# Editing an antibody Fv against an anti-sigma factor antagonist

The target is an anti-sigma factor antagonist from Pseudomonadota, possibly a single domain of the full protein.

Target sequence: MSVSIHTQTQGQIAKIKLKGRFNFSAHREFRDAYTSALTDAQVKSFEIDMQDVDYIDSSALGMLLLLKERADAERKEIQIVRCSPVVLDVFKVANFKNLFKIS

Starting Fv: VH: EVKLQESGPSLVKPSQTLSLTCSVTGDSVSLDYWSWIRQFPGNRLEYMGFVFHLGYTFYNPSLKSRISITRDTSKNQYYLDLNSVTTEDTAVYYCANGFGDYWGQGTTVTVSS VL: DIELTQSPATLSVTPGNSVSISCRASQSVQLNSEKNALFWYQQKSHESPRLLIKYANQLESGIPSRFSGSGSGTDFTLSINSVETEDLAVYFCQQGLNELWTFGGGTKLEIK

Modelled complex:
């Protein structure tokens, strides 16, 4: 089953929680999850919660990079939080700490 | 508003390479998935593949040995190359974004001697 | 490949009547607990396909409310309530569960 995506805006933060396998099947839903927040002037940052992500591949990395490029154009920050050790290792190999605040 | 426009030859001989260009305006080709879809006589639609950020591609397995989809971000264009065509490749070729909400008008390609 | 079978292949209808078009998938196209990766397109003569319905039941912006979609898993329906003459077209279902999209064979809607 593909990743489940849940969104909530709290104050100036657009929160996106991912559950399951973050792969290509999620690309339309992931774009839909962030699109309105990109142009919402009250939103200053994104928080991508990966606590329940147990798989991530190169297409999902591309989706995160695409969000980064779009958020930069709107001067919005992104942080990725609560990653498992396996996901953190993937991000380390991809040099994601140079692009995202990861905690 | 995103607009896509196909261009290329309308007639290609068997065994040659079919090369098409999609010109994109209203969005950057670096910021989406960009697809090719074709429609055969009799209306059947076939998804050919896409190119995405970082050069990630997907090709329909039925075409994998013959197809290449590439992009040029400086021209805001992406391309289809289909090698070794036969009359079975006669179709209307569409470019579209990866979400299917923007399509070009299509270009008819006939493969004939 | 996930095969999509549409029925019927052709419909004839008098304006004002309602129609339903069926799409059956060879395997589930359920994306997650809330959504199905099933999409409906309209294609008028000499035009490219136009997206009508996303995720089986979500009306695309700008599409008249007489169009609706339903179903889940493997069985899906496009409904057109009170058909208008401008609805003359071929209608396709499309699944996008994975990278390889597949399309139904199309349903031609004819106006009597």
């Amino acid at each position: 089953m593909s990743v489940s995506i849940h969104t909530q805006t709290q104050g100036q933060i657009a929160k996106i929680k991912l559950k399951g396998r973050f792969n290509f099947s999620a690309h339309r839903e992931f774009r839909d999850a962030y699109t309105s927040a990109l142009t919402d002037a009250q939103v200053k940052s994104f928080e991508i919660d990966m606590q329940d992500v147990d798989y991530i591949d190169s297409s999902a990395l591309g989706m995160l990079l695409l969000l980064k490029e779009r958020a930069d154009a709107e001067r919005k920050e992104i942080q990725i939080v609560r990653c498992s050790p396996v996901v953190l290792d993937v991000f380390k190999v991809a040099n994601f700490k140079n692009l995202f605040k990861i905690s | 508003e995103v607009k896509l426009q196909e261009s290329g030859p309308s007639l290609v001989k068997p065994s040659q390479t079919l090369s098409l260009t999609c010109s994109v305006t209203g969005d950057s080709v670096s910021l989406d998935y960009w697809s090719w879809i074709r429609q055969f006589p009799g209306n059947r639609l076939e998804y050919m593949g896409f190119v995405f950020h970082l050069g990630y591609t997907f090709y329909n397995p039925s075409l994998k040995s013959r197809i290449s989809i590439t992009r040029d971000t400086s021209k805001n264009q992406y391309y289809l190359d289909l090698n070794s065509v036969t009359t079975e490749d006669t179709a209307v070729y569409y470019c579209a974004n990866g979400f299917g909400d923007y399509w070009g008008q299509g270009t008819t390609v006939t493969v004939s001697s | 490949d996930i095969e999509l079978t549409q029925s019927p292949a052709t419909l004839s209808v008098t304006p004002g009547n309602s129609v339903s078009i069926s799409c059956r998938a060879s395997q589930s196209v359920q994306l997650n607990s809330e959504k199905n990766a099933l999409f409906w397109y309209q294609q008028k003569s000499h035009e490219s396909p136009r997206l009508l319905i996303k995720y089986a039941n979500q009306l695309e912006s700008g599409i008249p409310s007489r169009f609706s979609g339903s179903g889940s898993g493997t069985d899906f329906t496009l409904s057109i309530n009170s058909v208008e003459t401008e609805d003359l077209a071929v209608y396709f279902c499309q699944q996008g569960l994975n990278e390889l999209w597949t399309f139904g064979g199309g349903t031609k809607l004819e106006i009597k």

The site covers the target's N-terminal residues and two helical stretches, Phe24 to Asp32 and Ser59 to Arg70. Binder residues are marked VH or VL and numbered sequentially along each chain; unmarked residues belong to the target. All structures and binding effects here are model predictions, not experimental findings.

Each variant is made from the running best, initially the starting Fv. Its edits carry forward only if it improves on that design.

## VL L31K

Q: VL Leu31 rests against Ser2 and Ser25 and forms a backbone-to-backbone hydrogen bond with Ser2. Is L31K harmful or helpful?

A: Harmful, the prediction suggests. The model cannot place this variant reliably, so contacts offer no explanation. A long, charged side chain may sit poorly beside the target's N-terminus.

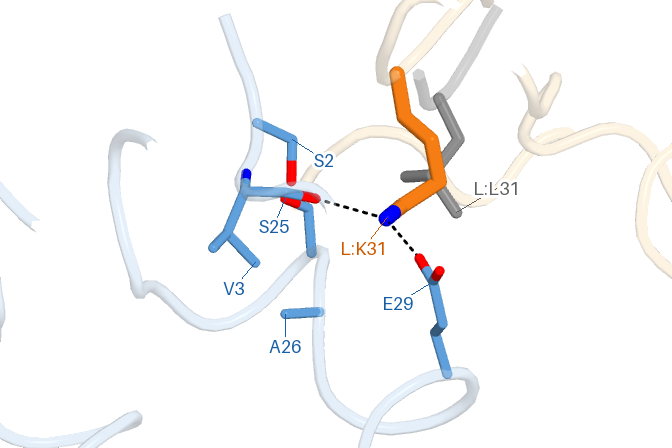
VL L31K near Ser2, Ser25 and Glu29, with the old side chain gray, the new one orange and target residues blue. Each close-up shows one of several predicted models, with close polar atoms joined by dashes; some don't hold up in repeat predictions, and the text doesn't count them.

## VH S30R

Q: VH Ser30 only grazes Leu66 and Glu69. How would S30R change engagement with the target?

A: It strengthens predicted engagement and joins the running best. Arginine forms a salt bridge with Glu69, probably helped by the reach and positive charge that serine lacks.

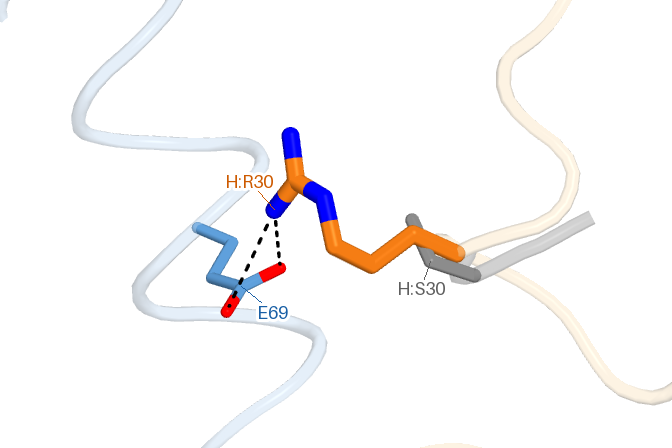
VH S30R beside Glu69.

## VH L31Q

Q: VH Leu31 lies against Leu66 and Glu69, and its backbone hydrogen-bonds to Arg70. Which binds more strongly, L31Q or the running best?

A: The running best, as modelled. Glutamine contacts Leu66 and Arg70 but loses Glu69 and the backbone bond. Although VH Phe52 gains contact with Leu66, a polar amide probably suits this hydrophobic neighbor less well than leucine does.

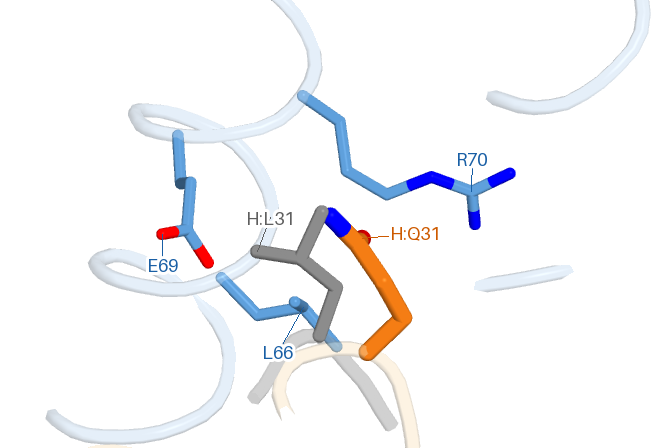
VH L31Q with Leu66, Glu69 and Arg70.

## VH F52G and VL L31A

Q: VH Phe52 covers Gly62, while VL Leu31 meets Ser2 and Ser25. With F52G and L31A together, does the variant bind less or more avidly?

A: About equally, by prediction. Glycine makes no lasting contact, but VH Tyr33 and VH His53 now reach Leu66, perhaps compensating. Alanine keeps the backbone bond to Ser2, which may matter more than leucine's bulk.

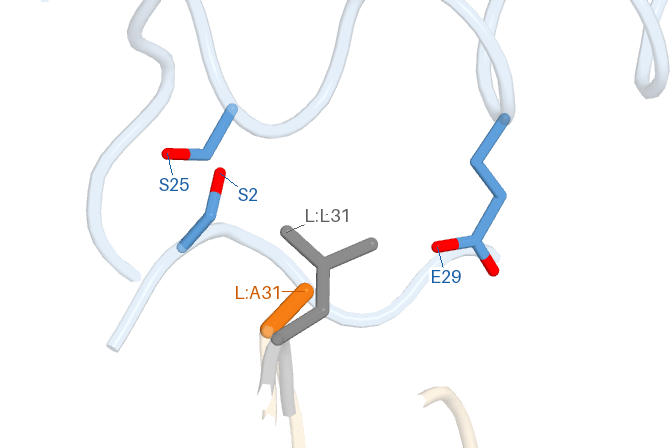
VL L31A with Ser2, Ser25 and Glu29.

## VH F99H

Q: VH Phe99 nestles against His27, Arg28 and Arg31. Does F99H reduce affinity?

A: No, predicted affinity stays about the same. Histidine loses His27 but contacts both arginines and hydrogen-bonds to Arg28 through its backbone. VL Tyr41 gains a hydrogen bond to Arg28, and VH Phe52 meets Leu66. A smaller flat ring seems adequate here.

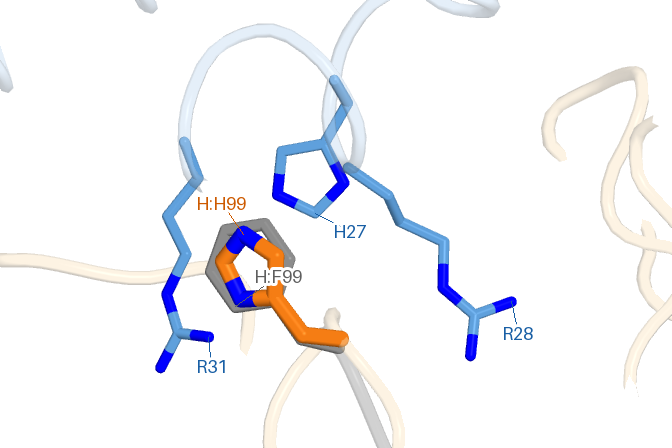
VH F99H with His27, Arg28 and Arg31.

## VL N98R

Q: VL Asn98 hydrogen-bonds to Ser25. Is N98R harmful or helpful?

A: Neither, according to the model. Arginine gives up that bond and merely brushes Phe24, while VH His53 loses Leu65. The Ser25 bond may add little, since water can satisfy exposed polar groups.

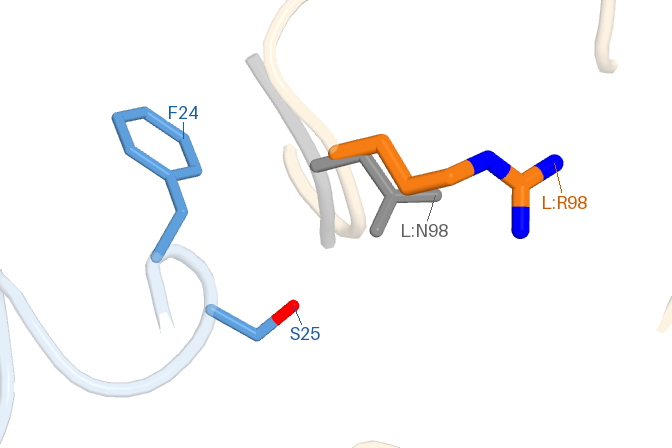
VL N98R near Phe24 and Ser25.

## VH H53Y

Q: VH His53 leans on Leu65. How would H53Y change engagement?

A: It strengthens modelled engagement and is kept. Tyrosine spreads over Leu65, Leu66 and Glu69 and hydrogen-bonds to Glu69, although VH Asp27 loses its salt bridge with Arg70. A larger ring with a polar tip plausibly suits leucines bordered by an acid.

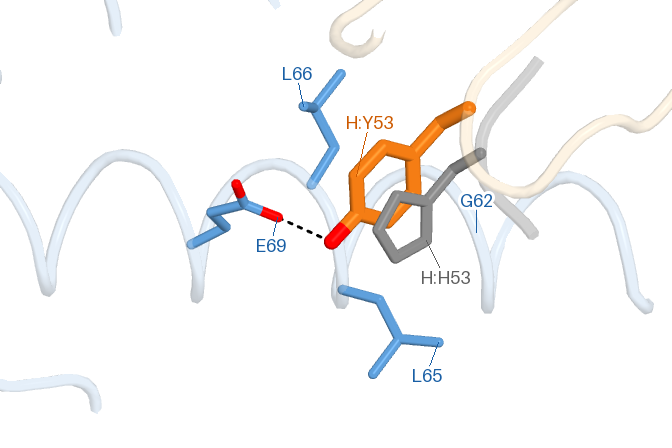
VH H53Y with Gly62, Leu65, Leu66 and Glu69.

## VL G96D

Q: VL Gly96 has no persistent target contact. Which binds more strongly, G96D or the running best?

A: The variant appears stronger in the prediction and becomes the running best. Aspartate hydrogen-bonds to His27 and forms a salt bridge with Arg28. This charge pairing seems to outweigh losses elsewhere, including the backbone bond from VL Leu97 to Ser25.

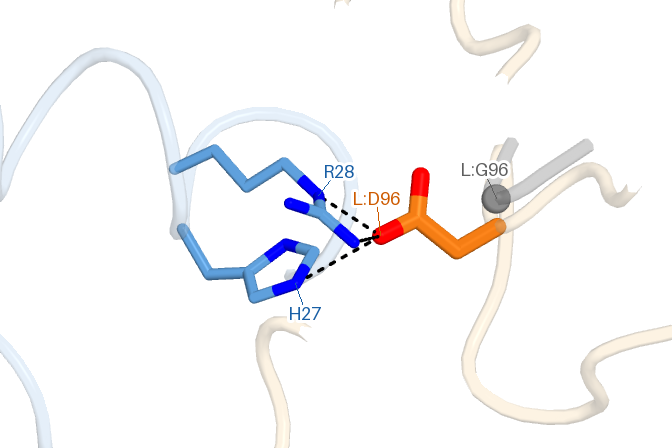
VL G96D beside His27 and Arg28.

## VH Y56N and VH F99Y

Q: VH Tyr56 skims Ser58. VH Phe99 contacts His27, Arg28 and Arg31, with a backbone bond to Arg28. Do Y56N and F99Y make binding less or more avid?

A: More avid, the model predicts, and both edits carry forward. Asparagine makes no stable contact, and tyrosine keeps phenylalanine's partners. Elsewhere, VH Asp27 regains its Arg70 salt bridge, VH Leu31 meets Arg70 and VH Asp32 meets Leu66. The loops may settle better, but neither edit can be credited alone.

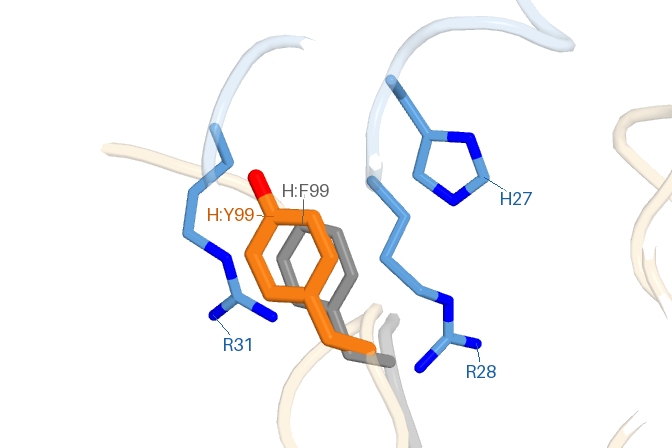
VH F99Y with His27, Arg28 and Arg31.

## VH N97K and VH G100R

Q: VH Asn97 lightly touches Arg31, and VH Gly100 does the same to Arg28. Do N97K and G100R reduce affinity?

A: Yes, predicted affinity falls sharply, and no dependable binding arrangement emerges. Added positive charge may repel the target's arginines, or replacing glycine may distort the loop. The pair does not separate these causes.

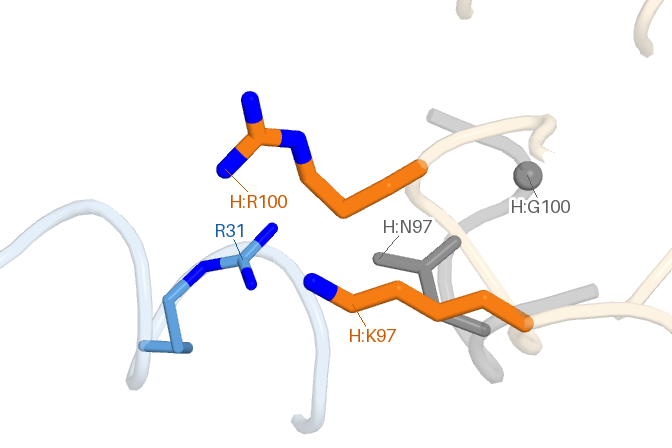
VH N97K and VH G100R near Arg31.

## VH D101N

Q: VH Asp101 forms a salt bridge with Arg31. Is D101N harmful or helpful?

A: Very harmful, as computed. Asparagine holds no steady contact. VH Asp27 and VH Asp32 now pair with Arg31, the latter leaving Arg70 and Leu66, and VH Tyr99 loses His27. Because asparagine is nearly aspartate's shape, the negative charge probably anchors this region.

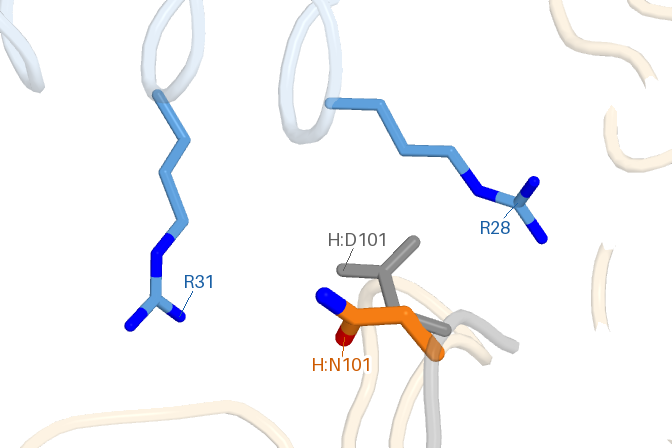
VH D101N near Arg28 and Arg31.

## VL S33D and VL K35S

Q: VL Ser33 grazes Met1, while VL Lys35 lies along Glu29 and forms a salt bridge with it. How would S33D and K35S change engagement?

A: They greatly weaken predicted engagement. Serine offers Glu29 a hydrogen bond in place of the salt bridge, and the new aspartate puts a like charge nearby. VH Asp32 also loses Leu66 and Arg70. Lost attraction and added repulsion may both contribute.

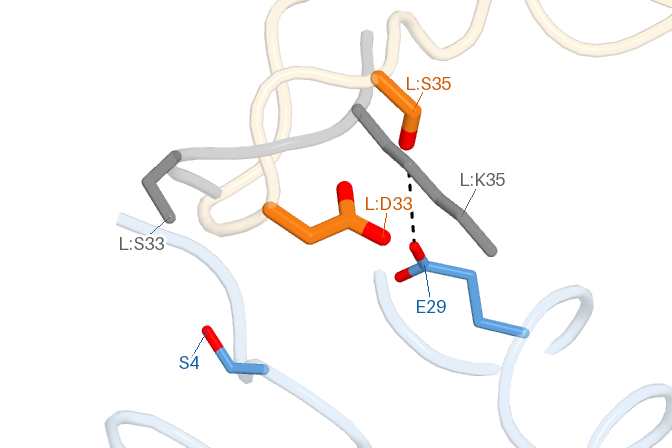
VL S33D and VL K35S with Ser4 and Glu29.

## VH T57L and VH Y99F

Q: VH Thr57 makes no lasting contact. VH Tyr99 meets His27, Arg28 and Arg31. Which binds more strongly, T57L with Y99F or the running best?

A: The running best is predicted to. Leucine finds no partner and phenylalanine keeps tyrosine's, but VL contacts with Val3, Ser25 and His27 drop away. Local contacts do not explain the decline. Both paired variants at VH 99 favor the design with tyrosine, without isolating its effect.

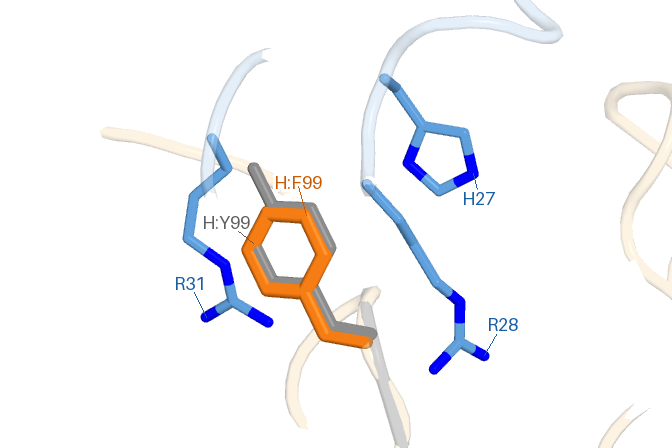
VH Y99F with His27, Arg28 and Arg31.

## VL Y55F

Q: VL Tyr55 rests on Arg28 and hydrogen-bonds to the target's Asp32 and the Glu29 backbone. Does Y55F bind less or more avidly?

A: About equally in the model. Phenylalanine loses those hydrogen bonds but lies against Arg28 and Glu29, while VL Gln94 gains a hydrogen bond to Arg28. The hydroxyl seems dispensable.

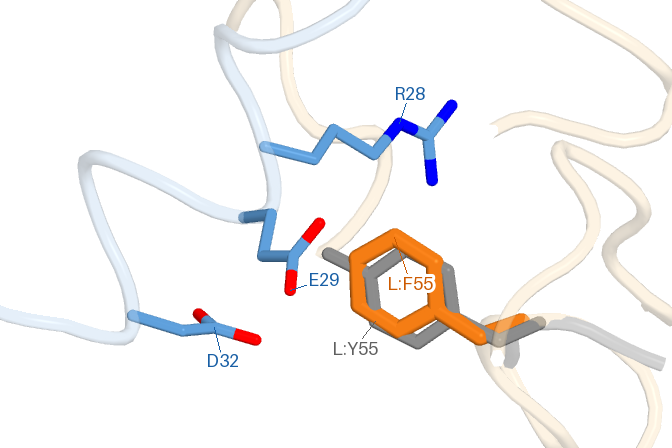
VL Y55F with target Arg28, Glu29 and Asp32.

## VL Y55Q

Q: VL Tyr55 still contacts the target's Arg28, Glu29 and Asp32. Does Y55Q reduce affinity?

A: Yes, it lowers predicted affinity. Glutamine makes only glancing contact with Arg28 and Glu29. Since phenylalanine is tolerated, the likely requirement is an aromatic face against arginine's flat, charged group.

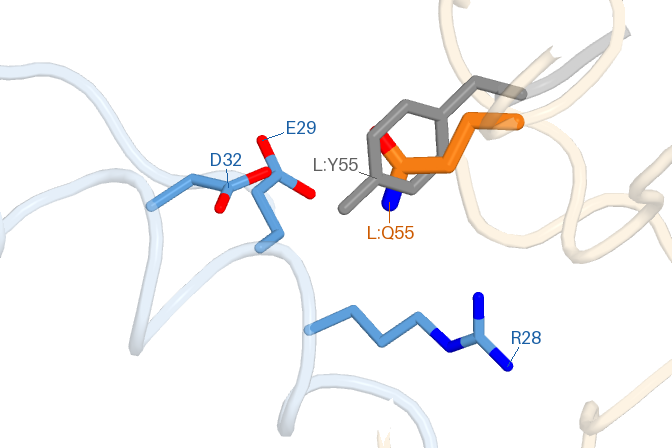
VL Y55Q with target Arg28, Glu29 and Asp32.

## VL F39Y and VL L97F

Q: VL Phe39 sits against Arg28, and the VL Leu97 backbone hydrogen-bonds to Ser25. Are F39Y and L97F together harmful or helpful?

A: Neither, the prediction indicates. Tyrosine stays against Arg28 and adds a hydrogen bond to it. The new phenylalanine loses the backbone bond and only brushes Phe24 and Ser25. Gain and loss may cancel, or both may be minor.

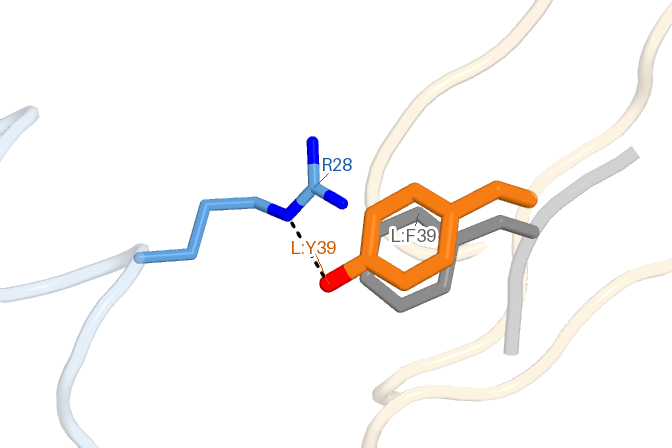
VL F39Y beside Arg28.

## VH F50E and VL S33R

Q: VH Phe50 presses against Phe24, and VL Ser33 skims Met1. How would F50E and S33R change engagement?

A: They weaken modelled engagement. Glutamate makes no stable contact, and arginine still only skims Met1. VH Tyr33 also loses Phe24, and VH Asp32 leaves Leu66 and Arg70. Uncovering hydrophobic Phe24 is a plausible cause, though the edits are not separated.

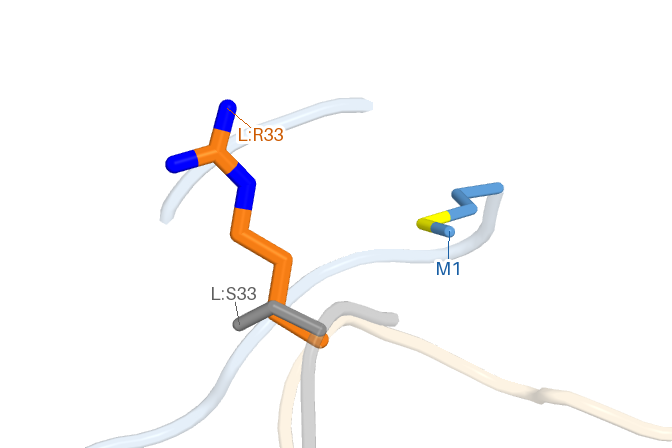
VL S33R near Met1.

## VH Y33W

Q: VH Tyr33 fits against Phe24 and His27. Which binds more strongly, Y33W or the running best?

A: The running best, by prediction. Tryptophan keeps both partners, but close contacts loosen between VH Tyr53 and Glu69, VL Asn32 and Ser4, and VL Asp96 and His27. The larger ring may nudge neighboring loops out of place.

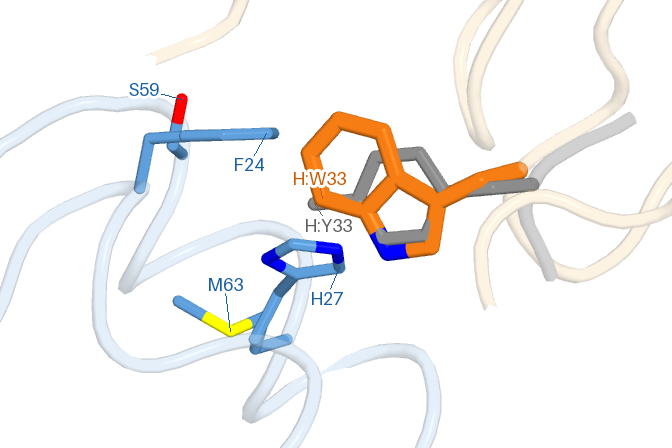
VH Y33W with Phe24, His27, Ser59 and Met63.

## What this target wants from a binder

The best design carries VH S30R, H53Y, Y56N and F99Y with VL G96D. It is predicted to bind far better than the starting Fv, with a confidently modelled interface.

Final Fv: VH: EVKLQESGPSLVKPSQTLSLTCSVTGDSVRLDYWSWIRQFPGNRLEYMGFVFYLGNTFYNPSLKSRISITRDTSKNQYYLDLNSVTTEDTAVYYCANGYGDYWGQGTTVTVSS VL: DIELTQSPATLSVTPGNSVSISCRASQSVQLNSEKNALFWYQQKSHESPRLLIKYANQLESGIPSRFSGSGSGTDFTLSINSVETEDLAVYFCQQDLNELWTFGGGTKLEIK

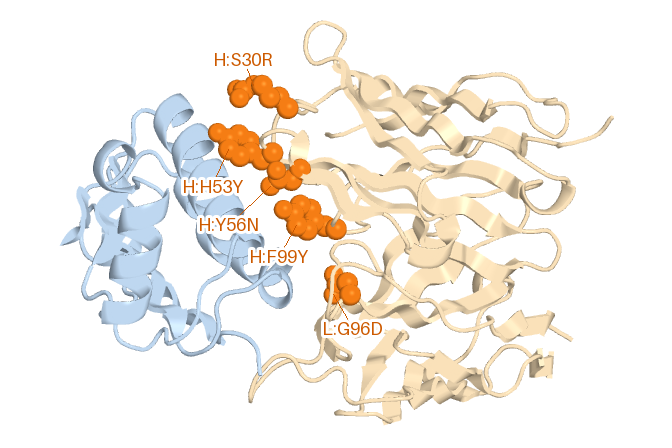
The final complex, with the target pale blue, the binder pale orange and side chains that differ from the start as orange spheres.

The predictions favor matching charges locally: aspartate at VH 101 for Arg31, aspartate at VL 96 for Arg28, and arginine at VH 30 for Glu69. VL Lys35 similarly pairs with Glu29, though its evidence comes from a paired edit.

They also favor rings and hydrophobic side chains between those charges. VH Tyr53 and VH Leu31 cover the Leu65 to Leu66 patch, VH Tyr33 and VH Phe50 cover Phe24, and rings at VH 99 and VL 55 lie against Arg28. VL 98 and the VL 55 hydroxyl look more forgiving.

The predictions argue against neutralizing VH Asp101, glutamine at VH 31 or VL 55, lysine at VL 31 and tryptophan at VH 33. Paired edits also warn, less conclusively, against positive charge near Arg28 and Arg31, negative charge near Glu29, and an acid facing Phe24.